# Shaping a minibinder for a Roadblock/LAMTOR2 domain

The target is a Roadblock/LAMTOR2 domain-containing protein from a Verrucomicrobiales bacterium. Its site combines an exposed strand edge with a largely hydrophobic surface between helix and sheet. A 70-residue minibinder pairs its first strand with that edge and lays a helix alongside.

Target sequence: MTPETRSANLNALRKSGSIYGVMLQRDQEVIYSNLPFTSDKARELSVVTDDIVCFYTKDGQVLDQLSFRYDGGNLVILLKEHHRLVVLHHSAEEVDSIAEAATSFLCDYLTGEAISSFMGSS

Starting binder: DRIMYAELKFTDENGEPRVMKITFDLDRNEYRVEGPDEDMTEEEIEELVEILRKLFEVVAEEFEEEEENQ

Here is the predicted structure of the unmutated complex.
Amino acid sequence: MTPETRSANLNALRKSGSIYGVMLQRDQEVIYSNLPFTSDKARELSVVTDDIVCFYTKDGQVLDQLSFRYDGGNLVILLKEHHRLVVLHHSAEEVDSIAEAATSFLCDYLTGEAISSFMGSS
Amino acid sequence: DRIMYAELKFTDENGEPRVMKITFDLDRNEYRVEGPDEDMTEEEIEELVEILRKLFEVVAEEFEEEEENQ
């Protein structure tokens, strides 16, 4: 997947429903963000998220999604392998459709990344 | 009261999708858990709740644009 294609997919996700913005991380590395997170805040988020992940992993379970609904705003985090896609959004009623779109984007992103790696190694 | 709802979707050790929901009253510092918590001790539930509170605090600055106390 080209950088232009990845930007278009992120923009489409950003405009789906009532999304403020998104941040894509791999482990502790920010790949893309239009959220006003400093490097320190992004790392802090990653550390706390990892604590939640470990809470489930210790029992052989896998955390797939975490969401917060709060009158001041909403957040959903999609987790797949080493990636986290963080979405801040307006509409609590649209959380399921936002999560579905974010999951689809993350799956497409990982497929494109895998294809790029395979082609570069030949 | 200011209420925060947290939802955690996970795949259990048998590969089945599960959902845990936690309602947190931010003004009373109280919480209620719904979902597959039957095998969790109170200490484990408190641990998860504390981690979720920290996560909310990390991101809350991005939610709160009003200066209600300033």

All structures and binding outcomes here are computed, and none has been measured. Each round makes replacements in the parent, the best design so far, and only an improvement is carried forward. Replaced residues always belong to the binder, and their contact partners to the target.

## The paired strand and the helix beside it

Round 1. Glu7 pairs with the backbone of target Ser67, Leu52 touches Phe68, and Phe63 lies against Gly72, Gly73, Asn74 and Leu88. What follows from Glu7→Thr, Leu52→Gln and Phe63→Ser?

Prediction: The set is neutral. Thr7 keeps the pairing, while Gln52 only grazes the target and Ser63 has no lasting contact. The original side chains may contribute little here.

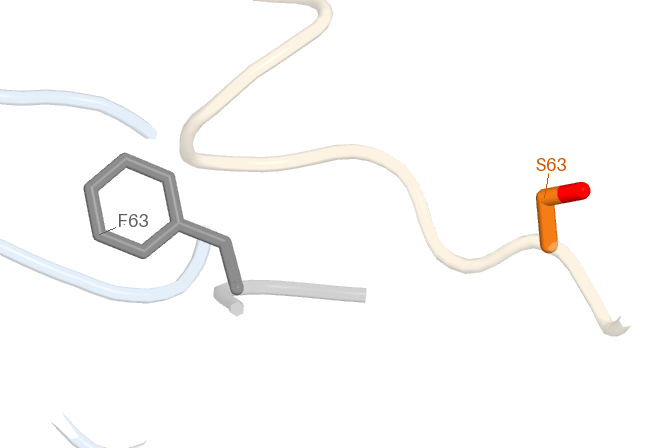
Phe63→Ser, with the old binder overlaid on the new pose, the old side chain gray and the new orange; target residues, blue elsewhere, are too distant to draw. Each close-up shows one of several predicted models, with close polar atoms joined by dashes; the text follows the consensus of the predictions, so the two can differ.

Round 2. Tyr5 meets target Arg69 through both backbone and side chain, while Glu65 has no stable partner. Do Tyr5→Trp and Glu65→Asn matter?

Prediction: Predicted affinity stays about level. Trp5 reproduces the tyrosine's contacts, and Asn65 remains unengaged.

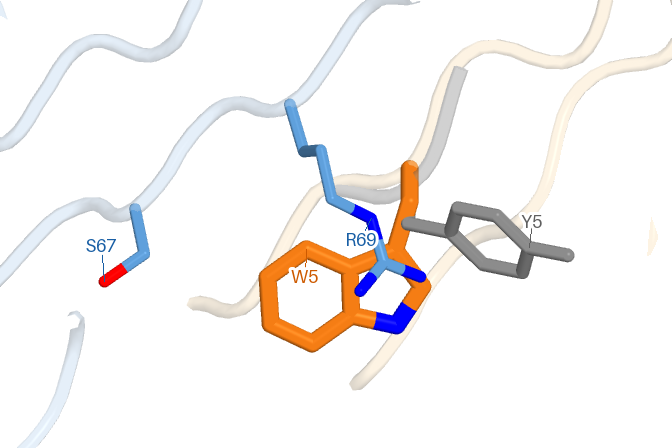
Tyr5→Trp beside target Ser67 and Arg69.

Round 3. Tyr5 still faces Arg69, and binder Glu44 touches target Phe55 near the like-charged Asp59. What about Tyr5→Glu with Glu44→Ala?

Prediction: The pair is tolerated, without gain. Glu5 forms a salt bridge with Arg69, and Ala44 removes the like-charge pairing. Water may screen these charges enough that neither change counts for much.

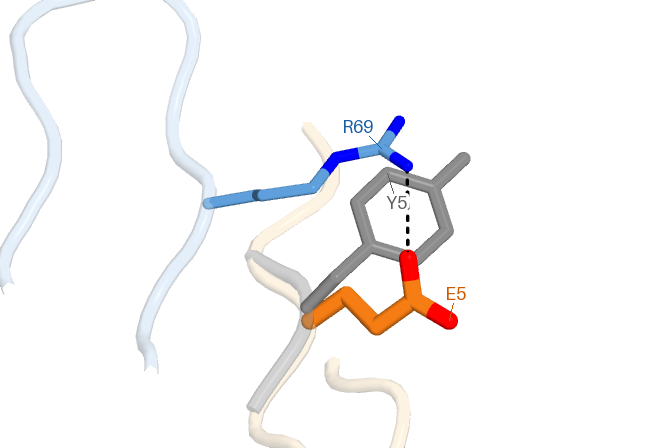
Tyr5→Glu beside target Arg69.

Round 4. Met20 brushes target Tyr56, and Leu55 sits among Leu45, Val48, Leu66 and Phe68. How do Met20→Ala and Leu55→Phe fare?

Prediction: Their combined effect is neutral. The new ring additionally reaches target Thr49, Ile52, Leu75 and Ile77, but binder Val58 loses a backbone hydrogen bond to Lys41. Gains and losses may cancel.

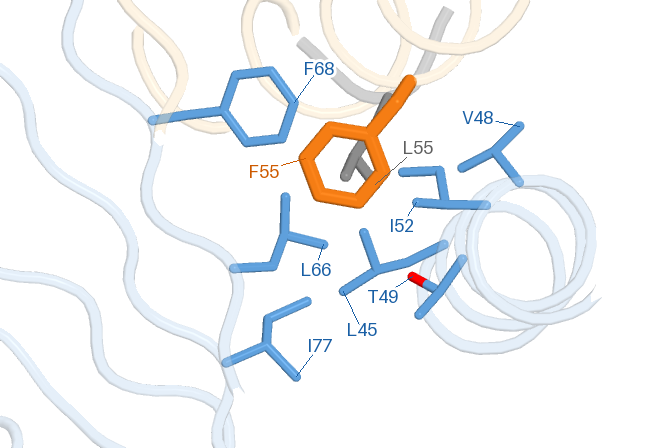
Leu55→Phe among target Leu45, Val48, Thr49, Ile52, Leu66, Phe68 and Ile77.

Round 5. Lys9 pairs with target Asp64 and Gln65, Leu26 touches Tyr70, and Glu44 lies near Asp59. What do Lys9→Arg, Leu26→Ala and Glu44→Arg do?

Prediction: Modelled affinity hardly moves. Arg9 preserves the pairing, and Arg44 forms a salt bridge with Asp59, perhaps offset by Ala26 losing touch with Tyr70.

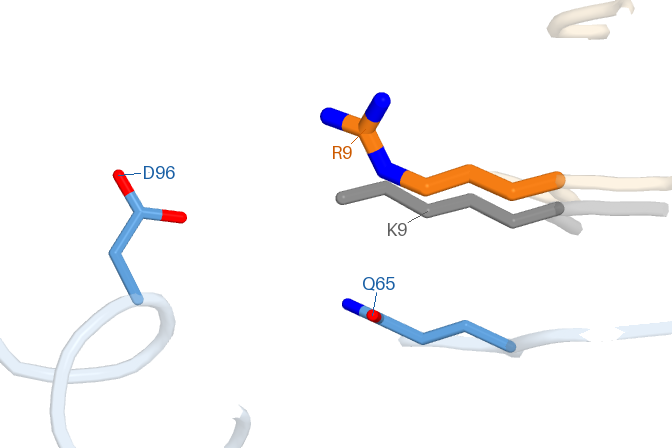
Lys9→Arg with target Gln65 and Asp96.

## The polar rim and the strand edge

Round 6. Glu13 hydrogen-bonds to target Gln61, Glu61 forms a salt bridge with Lys41, and Glu62 rests against Phe37. What comes of Glu13→Lys, Glu61→Asp and Glu62→Asp?

Prediction: This is an equivalent predicted binder. Lys13 gives up the hydrogen bond, and the Lys41 bridge passes from binder position 61 to 62, apparently an even trade.

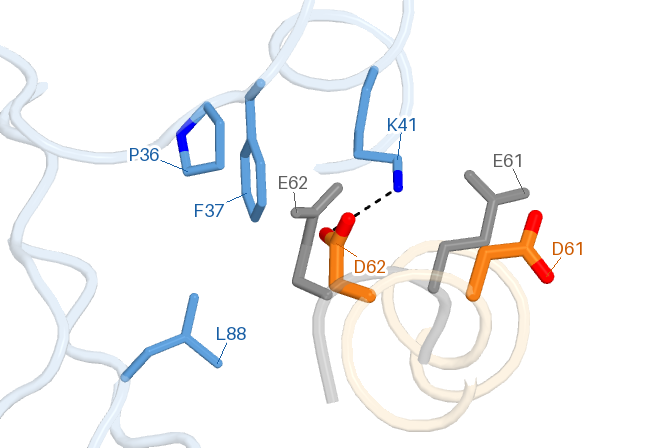
Glu62→Asp and Glu61→Asp near target Pro36, Phe37, Lys41 and Leu88.

Round 7. Glu7 pairs with target Ser67, Asp12 skims Gly60 and Gln61, and Leu52 contacts Phe68. How does binding respond to Glu7→Asp, Asp12→Trp and Leu52→Tyr?

Prediction: Predicted affinity decreases. Asp7 keeps the pairing, Trp12 leans on Gln61, and Tyr52 exchanges Phe68 for Ile52 and Leu66. Aspartate's low preference for strands or the added bulk could be responsible, but the contacts do not settle it.

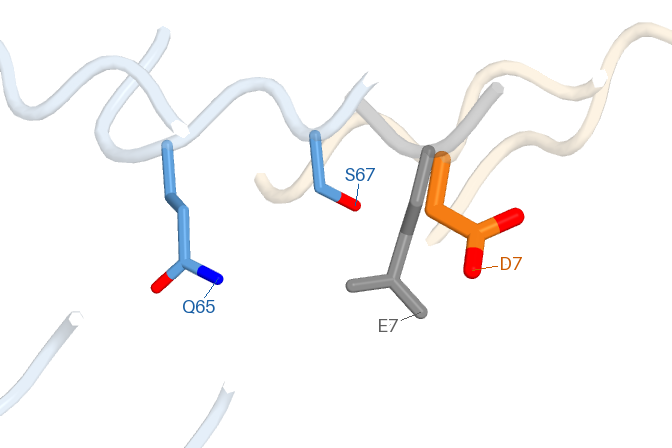
Glu7→Asp beside target Gln65 and Ser67.

Round 8. Ala6 touches target Phe68, Phe10 meets Tyr56 and Gln61, and Glu62 contacts Phe37. What happens with Ala6→Val, Phe10→Tyr and Glu62→Asp?

Prediction: The replacements are tolerated, with little net change. Val6 shifts to Leu66, Tyr10 adds Leu63, and Asp62 loosens from Phe37. Both strand positions seem to have room for modest growth.

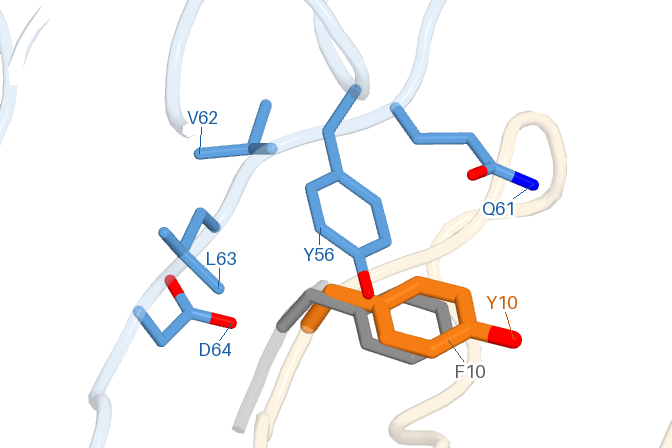
Phe10→Tyr with target Tyr56 and Gln61 through Asp64.

Round 9. Met4 lies against target Phe68 and Tyr70, while Leu8 nestles among Tyr56, Leu63 and Leu66. Where do Met4→Phe and Leu8→Thr lead?

Prediction: The result is neutral. Phe4 keeps both aromatic partners. Thr8 loses Leu66 but hydrogen-bonds to Tyr56, which may compensate.

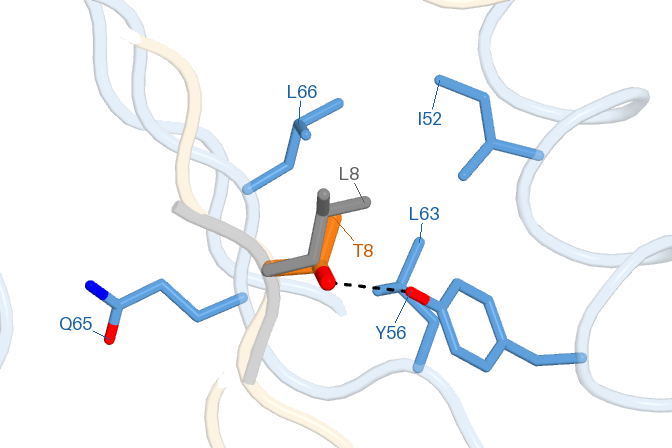
Leu8→Thr among target Ile52, Tyr56, Leu63, Gln65 and Leu66.

Round 10. With Leu8 in that same pocket, Asp12 near target Gly60 and Gln61, and Leu26 against Tyr70, what should we expect from Leu8→Asp, Asp12→Ser and Leu26→Gly?

Prediction: They are predicted to diminish binding sharply. Asp8 retains only Tyr56, Ser12 and Gly26 make no lasting contact, and binder Phe10 loses Tyr56. Placing a charge among leucines is a likely cause, since it sheds water without finding a countercharge, though the other replacements may contribute.

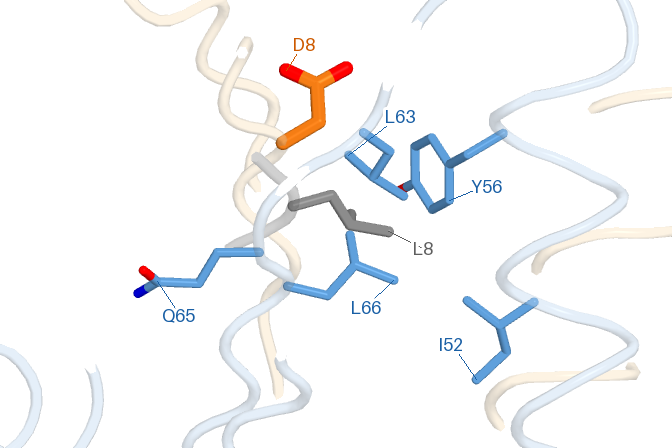
Leu8→Asp among target Ile52, Tyr56, Leu63, Gln65 and Leu66.

Round 11. Asp12 lies at the fringe of target Gly60 and Gln61, and binder Glu61 bridges to Lys41. Do Asp12→Gln and Glu61→Asp shift the balance?

Prediction: Computed affinity is essentially unchanged. Gln12 stays peripheral, and Asp61 keeps the salt bridge.

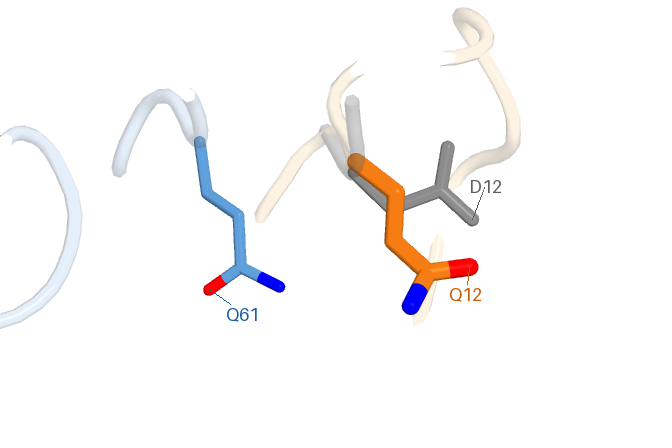
Asp12→Gln beside target Gln61.

## The helix face and its far end

Round 12. Met4 touches target Phe68 and Tyr70, Leu55 occupies the patch around Leu45 and Val48, and Glu62 meets Phe37. What do Met4→Phe, Leu55→Phe and Glu62→Asp do together?

Prediction: They are predicted to boost binding, and this design becomes the parent. Phe4 keeps its partners, binder Phe55 extends to Ile52, Leu75 and Ile77, and Asp62 bridges to Lys41. Each appeared earlier in a neutral round, so the gain may need their combination, or earlier companions may have masked it.

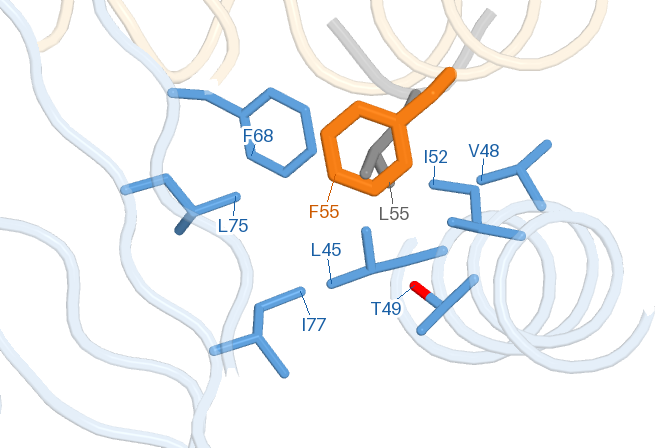
Leu55→Phe among target Leu45, Val48, Thr49, Ile52, Phe68, Leu75 and Ile77.

Round 13. In this parent, Phe63 contacts target Phe68, Tyr70, Gly73, Leu75 and Leu88, while Glu67 has no stable partner. What about Phe63→Leu and Glu67→Ala?

Prediction: The pair is beneficial and is carried forward. Leu63 fits against Tyr70, Gly73, Asn74 and Leu75, Ala67 meets Gly72, and binder Glu66 gains Tyr20, Gly73 and Leu88. Smaller side chains may let the helix end settle against the target's glycine turn.

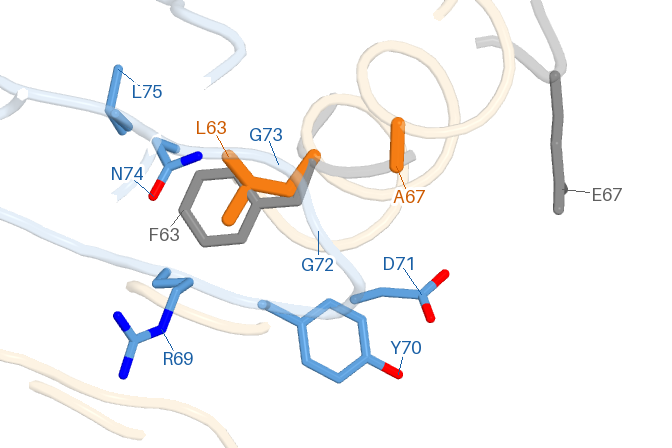
Phe63→Leu and Glu67→Ala along target Arg69 through Leu75.

## The strand's inward-facing side chains

Round 14. Ala6 touches target Phe68, and Phe56 touches Tyr70. How do Ala6→Leu and Phe56→Leu compare with the parent?

Prediction: They make a poorer predicted binder. Both leucines contact Phe68, while binder Phe4 and Leu52 lose it, and positions 26 and 56 lose Tyr70. Crowding by Leu6 or loss of the aromatic ring could explain this.

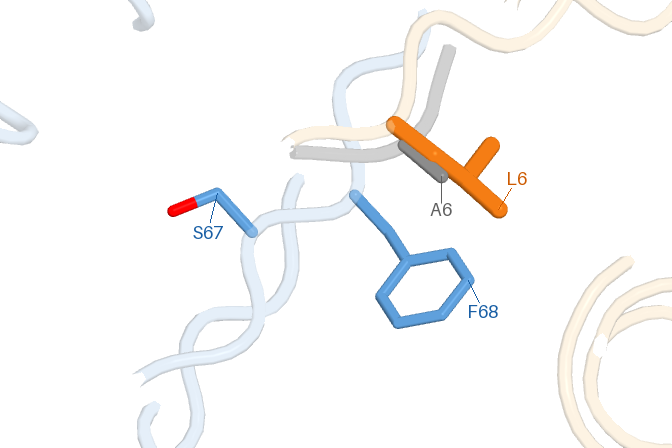
Ala6→Leu beside target Ser67 and Phe68.

Round 15. Tyr5 pairs with target Arg69, Leu8 contacts Tyr56 and Leu66, and Ala67 meets Gly72. What results from Tyr5→His, Leu8→Phe and Ala67→Ile?

Prediction: The set is deleterious. His5 adds a hydrogen bond to Arg69, Phe8 adds Ile52 and Leu63, and Ile67 keeps Gly72. However, binder Glu13 loses its bond to Gln61, and binder Ile51 and Leu52 lose contacts with the target helix. The larger ring may displace its neighbours.

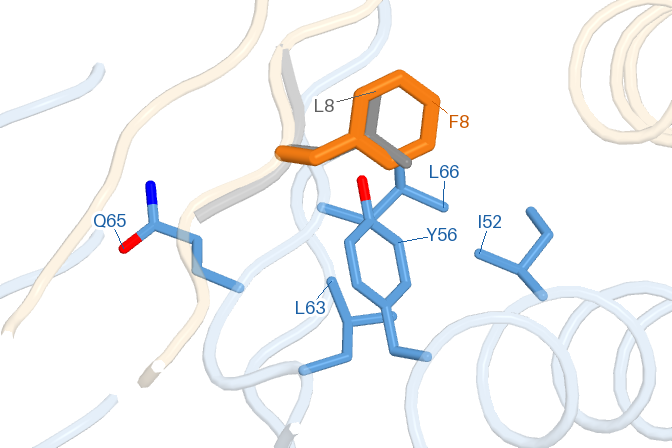
Leu8→Phe among target Ile52, Tyr56, Leu63, Gln65 and Leu66.

Round 16. Glu7 pairs with target Ser67, Leu8 touches Tyr56 and Leu66, and Glu47 meets target Phe55 and bridges to Lys58. What is the effect of Glu7→Asp, Leu8→Phe and Glu47→Gln?

Prediction: This combination is damaging. Asp7 stays paired and Phe8 adds Leu63, but the Lys58 bridge disappears and binder Glu13 again loses Gln61. Asp7 and Phe8 have each accompanied an earlier decline, making both suspects, though neither is tested alone.

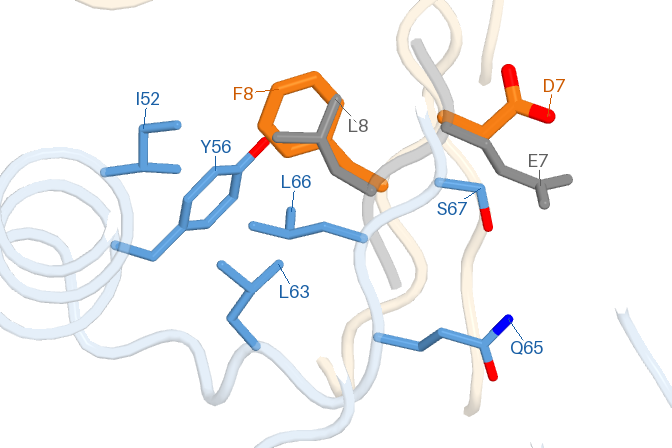
Leu8→Phe and Glu7→Asp with target Ile52, Tyr56, Leu63 and Gln65 through Ser67.

## The whole interface

The best design comes from round 13 and is a far better predicted binder than the start. It carries Met4→Phe, Leu55→Phe, Glu62→Asp, Phe63→Leu and Glu67→Ala.

Final binder: DRIFYAELKFTDENGEPRVMKITFDLDRNEYRVEGPDEDMTEEEIEELVEILRKFFEVVAEDLEEEAENQ

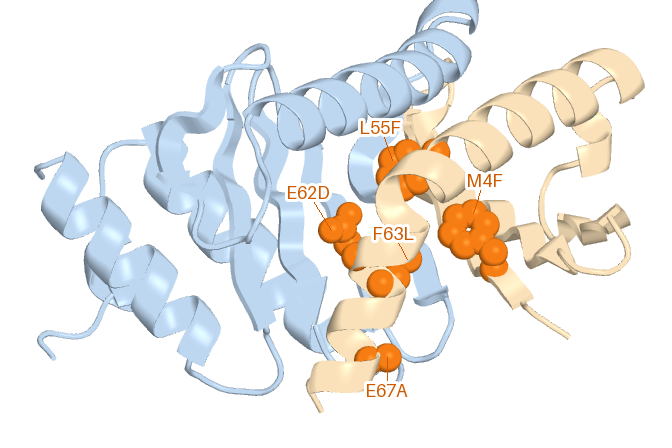
The final complex, with the target pale blue, the binder pale orange and side chains that differ from the start as orange spheres.

The predictions favor a strand whose positions 5, 7, 9 and 11 pair with the target's edge from Val62 to Arg69. These are backbone bonds, which probably explains why several side chains are tolerated at 5, 7 and 9. The strand's other face suits phenylalanine at 4, a small residue at 6, leucine at 8 and an aromatic ring at 10.

Along the binder helix, they favor a combination: phenylalanine at 55 in the hydrophobic patch, supported by Ile51, Leu52 and Phe56; aspartate at 62 beside target Lys41; and leucine at 63 with alanine at 67 against the glycine turn.

The warnings all come from grouped replacements. The strongest is against aspartate at binder position 8, followed by phenylalanine there and aspartate at 7. Leucines at both 6 and 56, or bulky aromatics at both 12 and 52, also accompany lower predicted affinity.